Side-chain substitutions in a nanobody against a ubiquitin-like protein from Chlorellaceae

Target sequence: MYLRIKRKKMVVFLQVGPVDSVGNVKEALHEYIQEEAASQRLYWRDTLLQDEQRLSDLGIQDDDELGLALKTPTGEWETLEIARYDAPDGDAE

Starting nanobody sequence: EVQLVESGGGLVQAGGSLRLSCVASGIIISSHIMAWYRQPPGNERDWVATIREDRKNYADSVKGRFTVSRDNAKNTLYLQMNSLEPEDTATYYCWDNNANIWGQGTLVTVSS

Backbone model:
Amino acid sequence: MYLRIKRKKMVVFLQVGPVDSVGNVKEALHEYIQEEAASQRLYWRDTLLQDEQRLSDLGIQDDDELGLALKTPTGEWETLEIARYDAPDGDAE
Amino acid sequence: EVQLVESGGGLVQAGGSLRLSCVASGIIISSHIMAWYRQPPGNERDWVATIREDRKNYADSVKGRFTVSRDNAKNTLYLQMNSLEPEDTATYYCWDNNANIWGQGTLVTVSS
């Protein structure tokens, strides 16, 4: 299945399995964003996820959106911008 | 060799339209998740649009003006850009999400 990983002006579709942990997802994201897992925060519906949680246990499904926030060079976390985390009501109309 | 090659960029007046093409060679993109990004002069590369099968997603700044599409028979991704604004001036890049491969970019300049 795929997750939509969204950060500010970036959207990456990441292939994952339902038994993958949040920590596994962060490790896979490293190939796309070149940021270590320790510098990543992932959000599901405004809830900060913990590395040991499994995607299936959270009810996360194909095409679901996760928010990504990164640690800044000063050691602070960037603010999560969630302005478009709600899926638009179909674009077919 | 695997390549994505963008074309169709150029100079256009505000309110005008352009259609960008991205031709893939050495890889078949029909089942891939494909995207357009743009890099305004002196700025970071910004997501514009993504297509997965028939599902399309757009950045808020381009919704209703831009349309992403593809022609699987031609192994080509398109971006139709309507009602262009000076803020749309950028180098536009094609990206294959599955292969993590970028094209070289095509420059779009929108004059007022």

The target is a ubiquitin-like domain-containing protein from the green algal family Chlorellaceae, possibly a single domain of it. The binder is a nanobody (VHH), and residues are numbered sequentially along each chain, not by an antibody scheme. All structures and binding outcomes described here are computed predictions, not laboratory measurements.

The site centers on the target's strand from Met10 to Phe13. The nanobody's framework residues Tyr37 and Trp47 hydrogen-bond to the target backbone at Val11 and Lys9, and its Asp46 forms a salt bridge with Lys9. CDR1 and CDR2 cover the target's aromatic Tyr2 and Phe13, and CDR2 also reaches the acidic loop residues Asp62 and Asp63. CDR3 extends from the target's Tyr2 across the strand to Tyr32, in a helix. Each variant is made from the current lead, initially the starting nanobody, and compared with it.

1. Asparagine goes in place of Ser31 in CDR1, and arginine in place of Asn98 in CDR3. Ser31 has no persistent contact with the target, while Asn98 hydrogen-bonds to the target's Tyr2. The result is a large predicted loss, and the variant cannot be placed reliably on the target. A long, charged arginine may be unable to reproduce the short amide's hydrogen bond, although the change at position 31 could also be responsible.

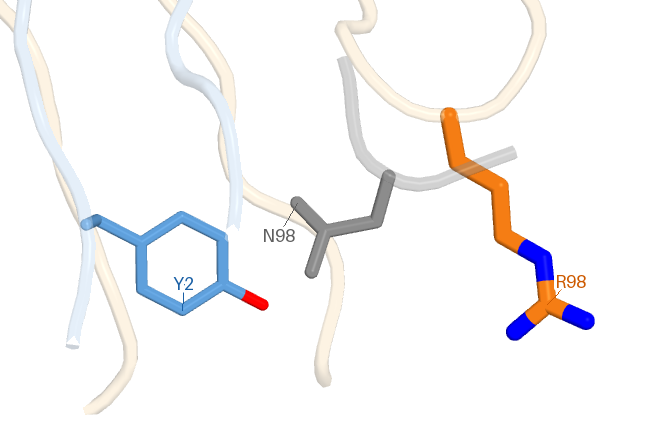
Arginine in place of Asn98 beside the target's Tyr2, with the old side chain gray, the new one orange and target residues blue. Each close-up shows one of several predicted models, with close polar atoms joined by dashes; the text counts only contacts that most of the models share.

2. Asparagine in place of Ser31 is now paired with glutamine in place of Asn100, a CDR3 residue that rests against the target's Tyr32. This variant is a much poorer predicted binder, with no dependable binding arrangement. Glutamine keeps the amide but carries it one methylene farther out, which might spoil a close fit. Because this variant and the previous one share Asn31, neither isolates its CDR3 substitution.

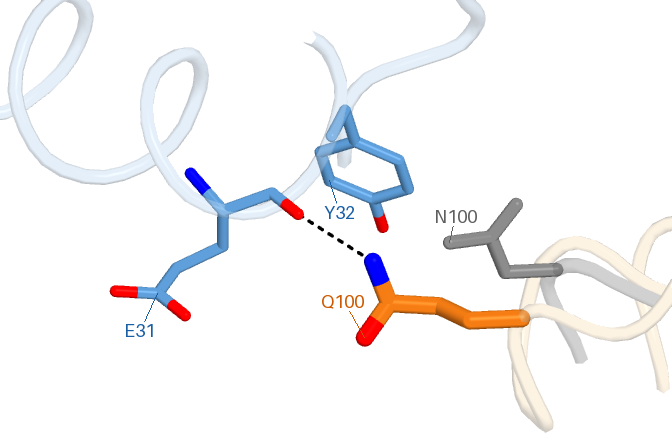
Glutamine in place of Asn100, with the target's Glu31 and Tyr32.

3. Serine goes in place of Arg55 in CDR2, and aspartate in place of Asn100. Arg55 forms salt bridges with the target's Asp62 and Asp63, and Asn100 touches its Tyr32. The pair is predicted to destabilize the complex severely, leaving the nanobody's position uncertain. Serine has neither the reach nor the charge for those salt bridges, and aspartate would bring a negative charge near the target's Glu31. Either could account for the loss.

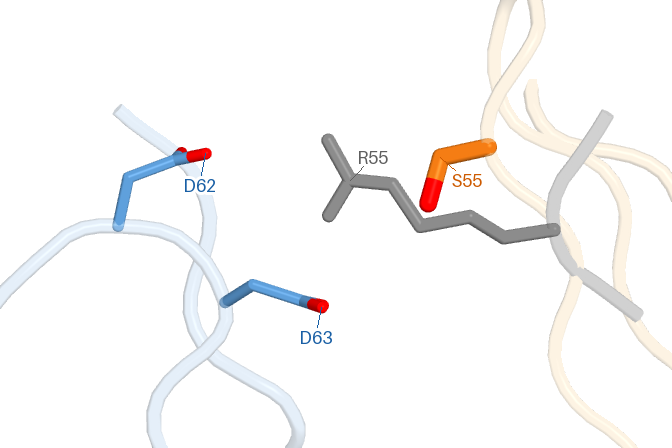
Serine in place of Arg55, with the target's Asp62 and Asp63.

4. This variant carries tryptophan in place of Arg52 and isoleucine in place of Asn98. Arg52, in CDR2, lies against the target's Tyr2 and Phe13 and pairs with its Asp62 and Asp63, while Asn98 hydrogen-bonds to Tyr2. The substitutions are expected to hurt badly, and no trustworthy model of the complex emerges. Tryptophan could contact aromatic rings but cannot form salt bridges, and isoleucine has no side-chain hydrogen-bonding group, so the loss of polar partners is a plausible cause.

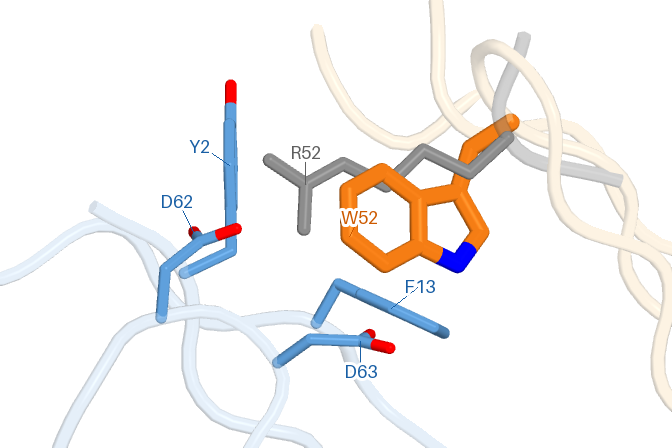
Tryptophan in place of Arg52, overlaid on the lead's binding position, with the target's Tyr2, Phe13, Asp62 and Asp63.

5. Alanine in place of Asn100 is the only substitution, shortening the side chain that meets the target's Tyr32. A large predicted loss follows, again without a well-defined complex. Here the effect belongs to position 100 alone. A methyl group apparently cannot do the work of the asparagine, whether that work is fitting against the ring or supporting the shape of CDR3.

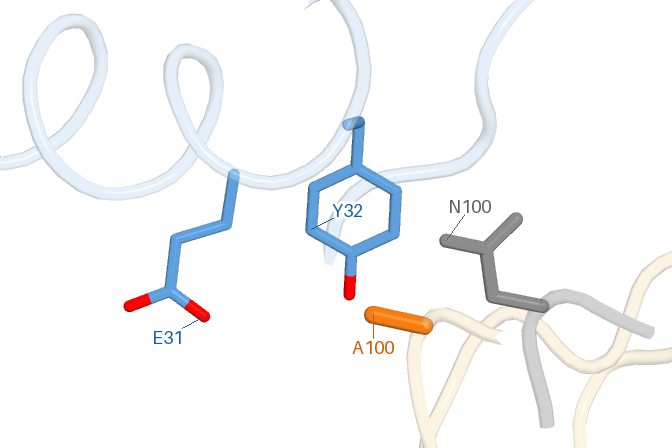
Alanine in place of Asn100, with the target's Glu31 and Tyr32.

6. Leucine goes in place of Ile33 in CDR1, and valine in place of Tyr58 in CDR2. Ile33 sits against the target's Tyr2 and Phe13, whereas Tyr58 only grazes its Asp91. The combination is predicted to be very harmful, and the binding mode is unresolved. Leucine has the same size as isoleucine but branches farther from the backbone, which could alter its fit to the rings. Valine might disturb CDR2 itself, and the effects cannot be separated here.

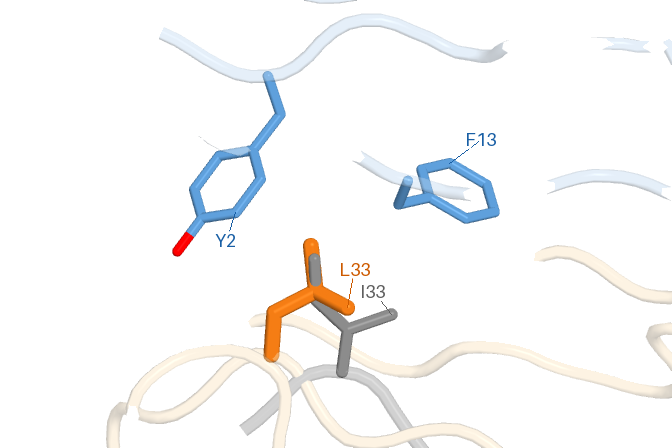
Leucine in place of Ile33, with the target's Tyr2 and Phe13.

7. Leucine in place of Ile33, the contact with the target's Tyr2 and Phe13, is combined with arginine in place of Ser30, which has no lasting target contact. The variant is a poorer predicted binder. Arg30 finds no steady partner and Leu33 still touches both rings, but the nanobody shifts. Its Arg52 loses the target's Phe13 and the salt bridge to Asp63, and its Trp95 leaves Val12. New framework contacts, from Tyr37 to the target's Met10, Trp47 to Phe13 and Glu44 to Arg7, evidently do not compensate.

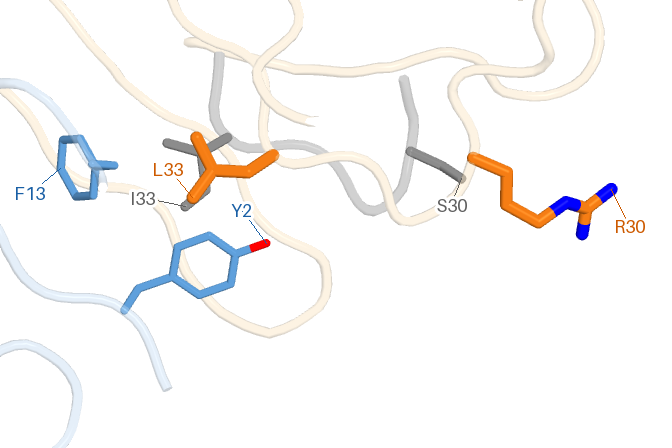
Leucine in place of Ile33 and arginine in place of Ser30, with the target's Tyr2 and Phe13.

8. Tyrosine goes in place of Arg52, and threonine in place of Lys56. Arg52 engages the target's Tyr2, Phe13, Asp62 and Asp63, while Lys56 makes only a glancing contact with Asp91. The predicted loss is large, and the model gives no reliable placement. As in variant 4, a neutral ring replaces a cation beside the acidic loop. This suggests that aromatic contact cannot make up for the salt bridges, though both variants carry a second substitution.

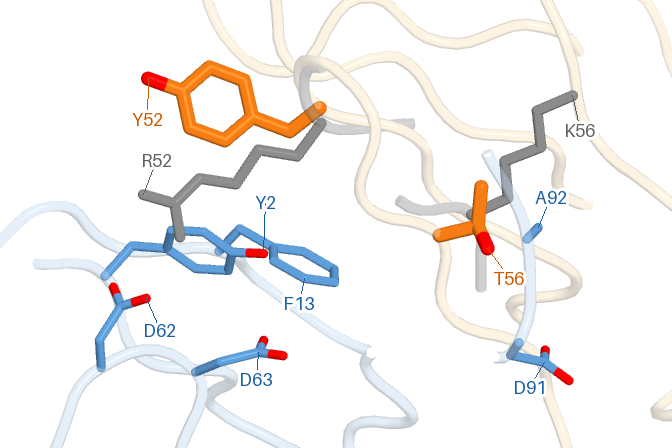
Tyrosine in place of Arg52 and threonine in place of Lys56, with the target's Tyr2, Phe13, Asp62, Asp63 and Asp91.

9. Valine in place of Ile33 accompanies glycine in place of Thr50. Both original residues touch the target's Phe13, and Ile33 also touches Tyr2. Together the changes are predicted to destabilize the complex greatly, and its geometry becomes uncertain. Each removes side-chain volume next to Phe13, probably leaving the ring poorly covered, and glycine may also loosen the start of CDR2.

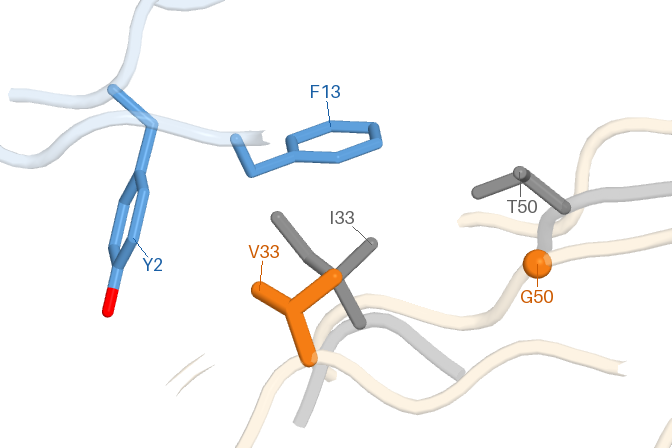
Valine in place of Ile33 and glycine in place of Thr50, with the target's Tyr2 and Phe13.

10. Arginine goes in place of Asn100, next to the target's Tyr32, with no other change. It is expected to hurt considerably, and no convincing complex is obtained. In principle arginine could lie over a tyrosine ring or pair with the target's nearby Glu31. Since both this long side chain and the small alanine fare badly, the position seems to call for asparagine's particular size and polarity.

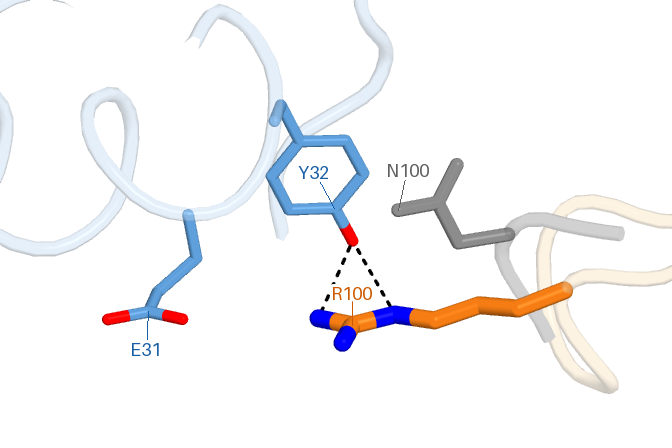
Arginine in place of Asn100, with the target's Glu31 and Tyr32.

11. Aspartate goes in place of Asn97, and tyrosine in place of Asn100. Asn97 touches the target's Phe13, hydrogen-bonds to that residue's backbone, and uses its own backbone to bond to Tyr32, which Asn100 also contacts. The variant is a far poorer predicted binder and has no secure placement. Aspartate lacks the amide's hydrogen-bond donor and would put a charge against the strand, while tyrosine may be too bulky for position 100. Their separate contributions are unknown.

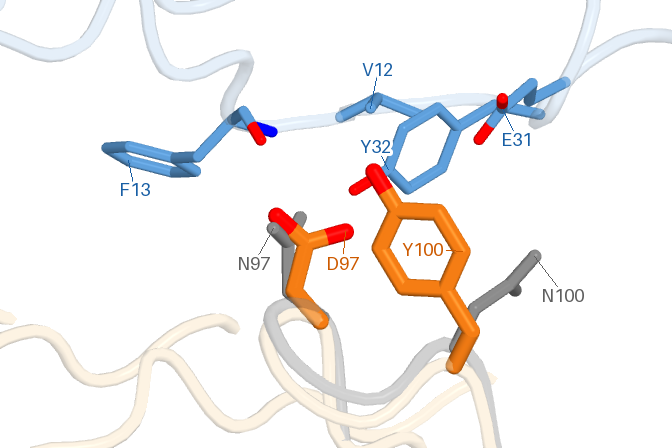
Aspartate in place of Asn97 and tyrosine in place of Asn100, overlaid on the lead's binding position, with the target's Val12, Phe13, Glu31 and Tyr32.

12. Leucine in place of Ile33, against the target's Tyr2 and Phe13, is now tested alone. It is predicted to be harmful. Leucine keeps both contacts, but the nanobody shifts much as in variant 7: its Arg52 and Asn97 no longer lie against Phe13, and its Trp95 loses Val12, while its Tyr37 gains Met10 and its Trp47 gains Phe13. Isoleucine's shape thus appears to seat the surrounding residues. The larger loss in variant 6 suggests an added cost from valine at position 58.

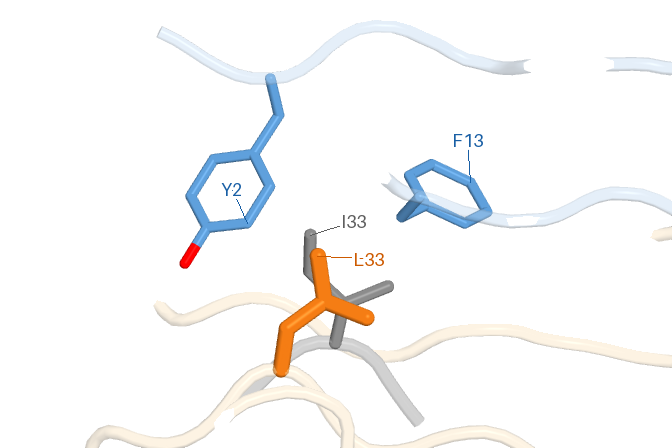
Leucine in place of Ile33, with the target's Tyr2 and Phe13.

13. In CDR2, tyrosine goes in place of Asn57 and leucine in place of Tyr58. The old residues just brush the target's Arg4 and Asp91, respectively. This is a predicted gain, and the variant becomes the current lead, with both substitutions carried forward. Tyr57 lies against the target's Arg4, Phe13 and Asp63 and hydrogen-bonds to Asp63, whereas Leu58 has no consistent target contact. A ring with a hydroxyl suits this mixed aromatic and charged surface, making Tyr57 the likelier contributor, although it is not tested alone.

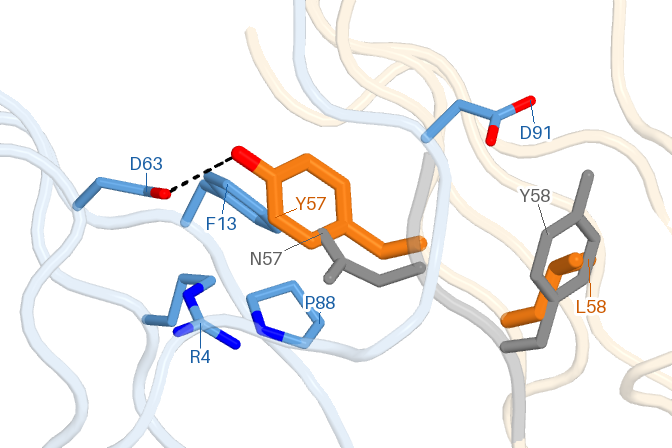
Tyrosine in place of Asn57 and leucine in place of Tyr58, with the target's Arg4, Phe13, Asp63, Pro88 and Asp91.

14. Lysine goes in place of both Arg52 and Arg55. Each arginine pairs with the target's Asp62 and Asp63, and Arg52 also touches Tyr2 and Phe13. The exchange is predicted to destabilize the complex. Lys52 keeps the aromatic contacts but forms no salt bridge, and Lys55 pairs only with Asp63. Positive charge alone seems insufficient, probably because arginine's broad guanidinium group can span neighboring carboxylates more readily than lysine's amine.

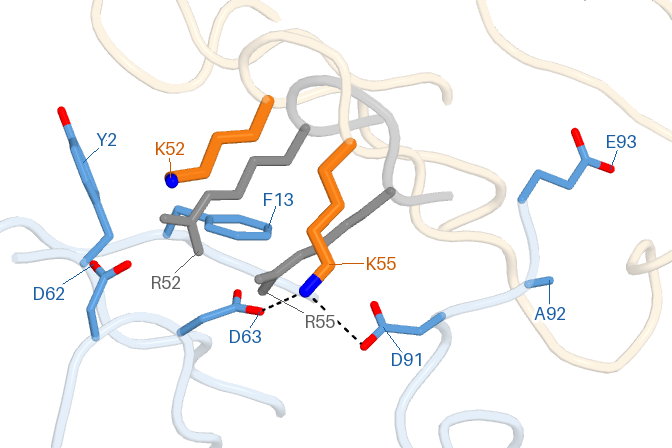
Lysine in place of Arg52 and Arg55, with the target's Tyr2, Phe13, Asp62 and Asp63.

15. Tyrosine goes in place of Ala59, a CDR2 residue with no sustained target contact. The variant is a better predicted binder and becomes the current lead, retaining Tyr57 and Leu58. Tyr59 reaches Ala83, in a loop near the target's C terminus, so the larger side chain probably helps by covering surface that alanine cannot. The nanobody's Asn100 also gains a hydrogen bond to the backbone of the target's Glu31, a distant change that the new contact does not readily explain.

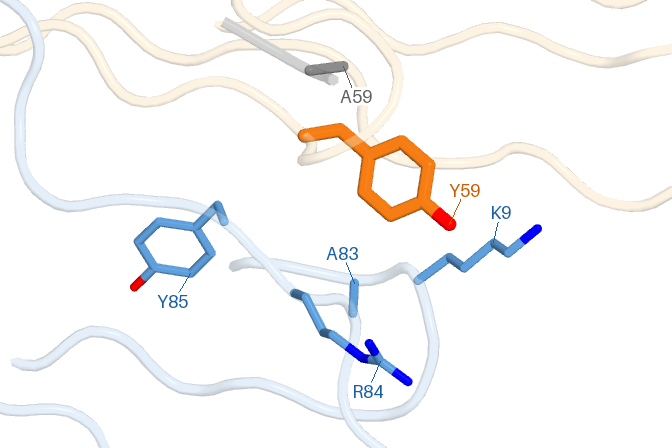
Tyrosine in place of Ala59, with the target's Lys9, Ala83, Arg84 and Tyr85.

16. Leucine goes in place of Lys56, and serine in place of Asn100. In the current lead, Lys56 lightly touches the target's Pro88, while Asn100 rests against Tyr32 and bonds to the Glu31 backbone. The outcome is a predicted loss. Leu56 remains marginal, but Ser100 loses the hydrogen bond and scarcely reaches Tyr32. The nanobody's Trp95 and Asn97 also lose their contacts with Tyr32. Serine is the likelier cause, consistent with the earlier replacements of Asn100.

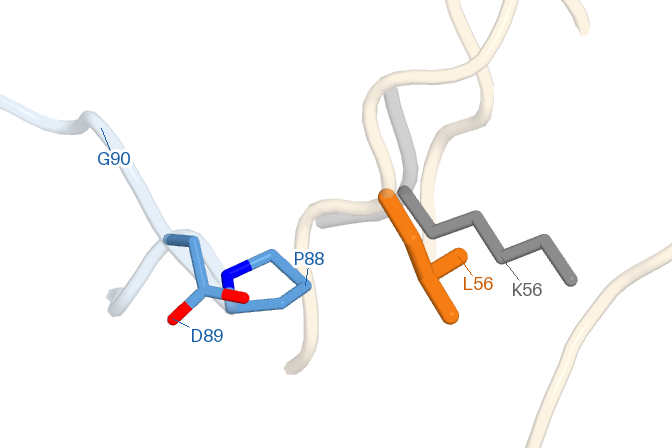
Leucine in place of Lys56, with the target's Pro88, Asp89 and Gly90.

17. Tyrosine goes in place of Ile33, which contacts the target's Tyr2 and Phe13. This substitution is expected to hurt. Tyr33 touches both rings, but the nanobody's Arg52 loses them, along with its salt bridge to Asp62. The larger side chain probably displaces the arginine. As with leucine, a residue can keep its own contacts while costing a neighbor's.

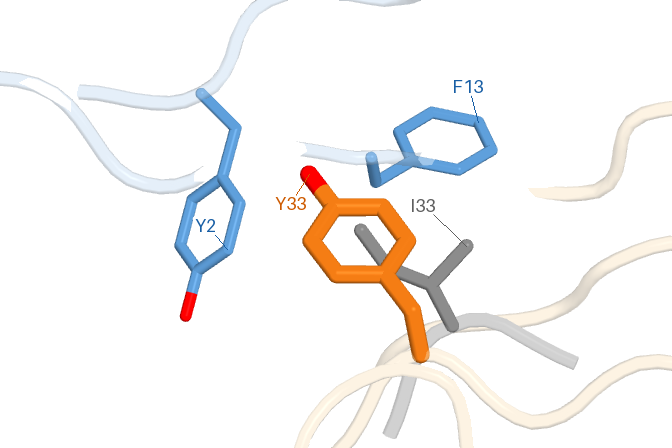
Tyrosine in place of Ile33, with the target's Tyr2 and Phe13.

The best design overall is variant 15, with tyrosine in place of Asn57, leucine in place of Tyr58 and tyrosine in place of Ala59. It is a far better predicted binder than the starting nanobody, and its interface is modelled with confidence.

Final nanobody sequence: EVQLVESGGGLVQAGGSLRLSCVASGIIISSHIMAWYRQPPGNERDWVATIREDRKYLYDSVKGRFTVSRDNAKNTLYLQMNSLEPEDTATYYCWDNNANIWGQGTLVTVSS

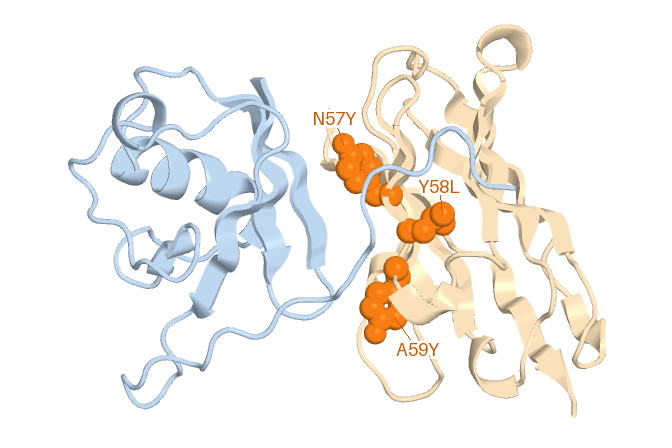
The whole final complex, with the target pale blue, the nanobody pale orange and the side chains that differ from the start as orange spheres.

In this model the interface extends along the target's C-terminal loop. The nanobody's Tyr57 also touches Tyr85 and Pro88, its Trp47 meets Tyr85 and its Arg55 meets Pro88. Its Asp60 makes a backbone hydrogen bond with the target's Arg84, and its Lys63 forms a salt bridge with Asp86. These contacts cannot be assigned to any one substitution.

The predictions favor a binder that preserves the fit around the target's Tyr2 and Phe13, with isoleucine at position 33 and threonine at 50, and that meets the target's Asp62 and Asp63 with arginines at 52 and 55. In CDR3 they favor the compact amides of Asn97, Asn98 and Asn100, with the firmest evidence at position 100, next to the target's Glu31 and Tyr32. The nanobody's Tyr37, Asp46, Trp47 and Trp95 hold the target from Lys9 to Val12 in the model but were never varied. The predicted gains come from the lightly engaged end of CDR2, where tyrosines at 57 and 59 reach the target's Arg4, Asp63 and C-terminal loop. The changes to avoid, on these predictions, are reshaping position 33, trading the arginines for lysines or neutral residues, and replacing Asn100, even with a chemically similar side chain.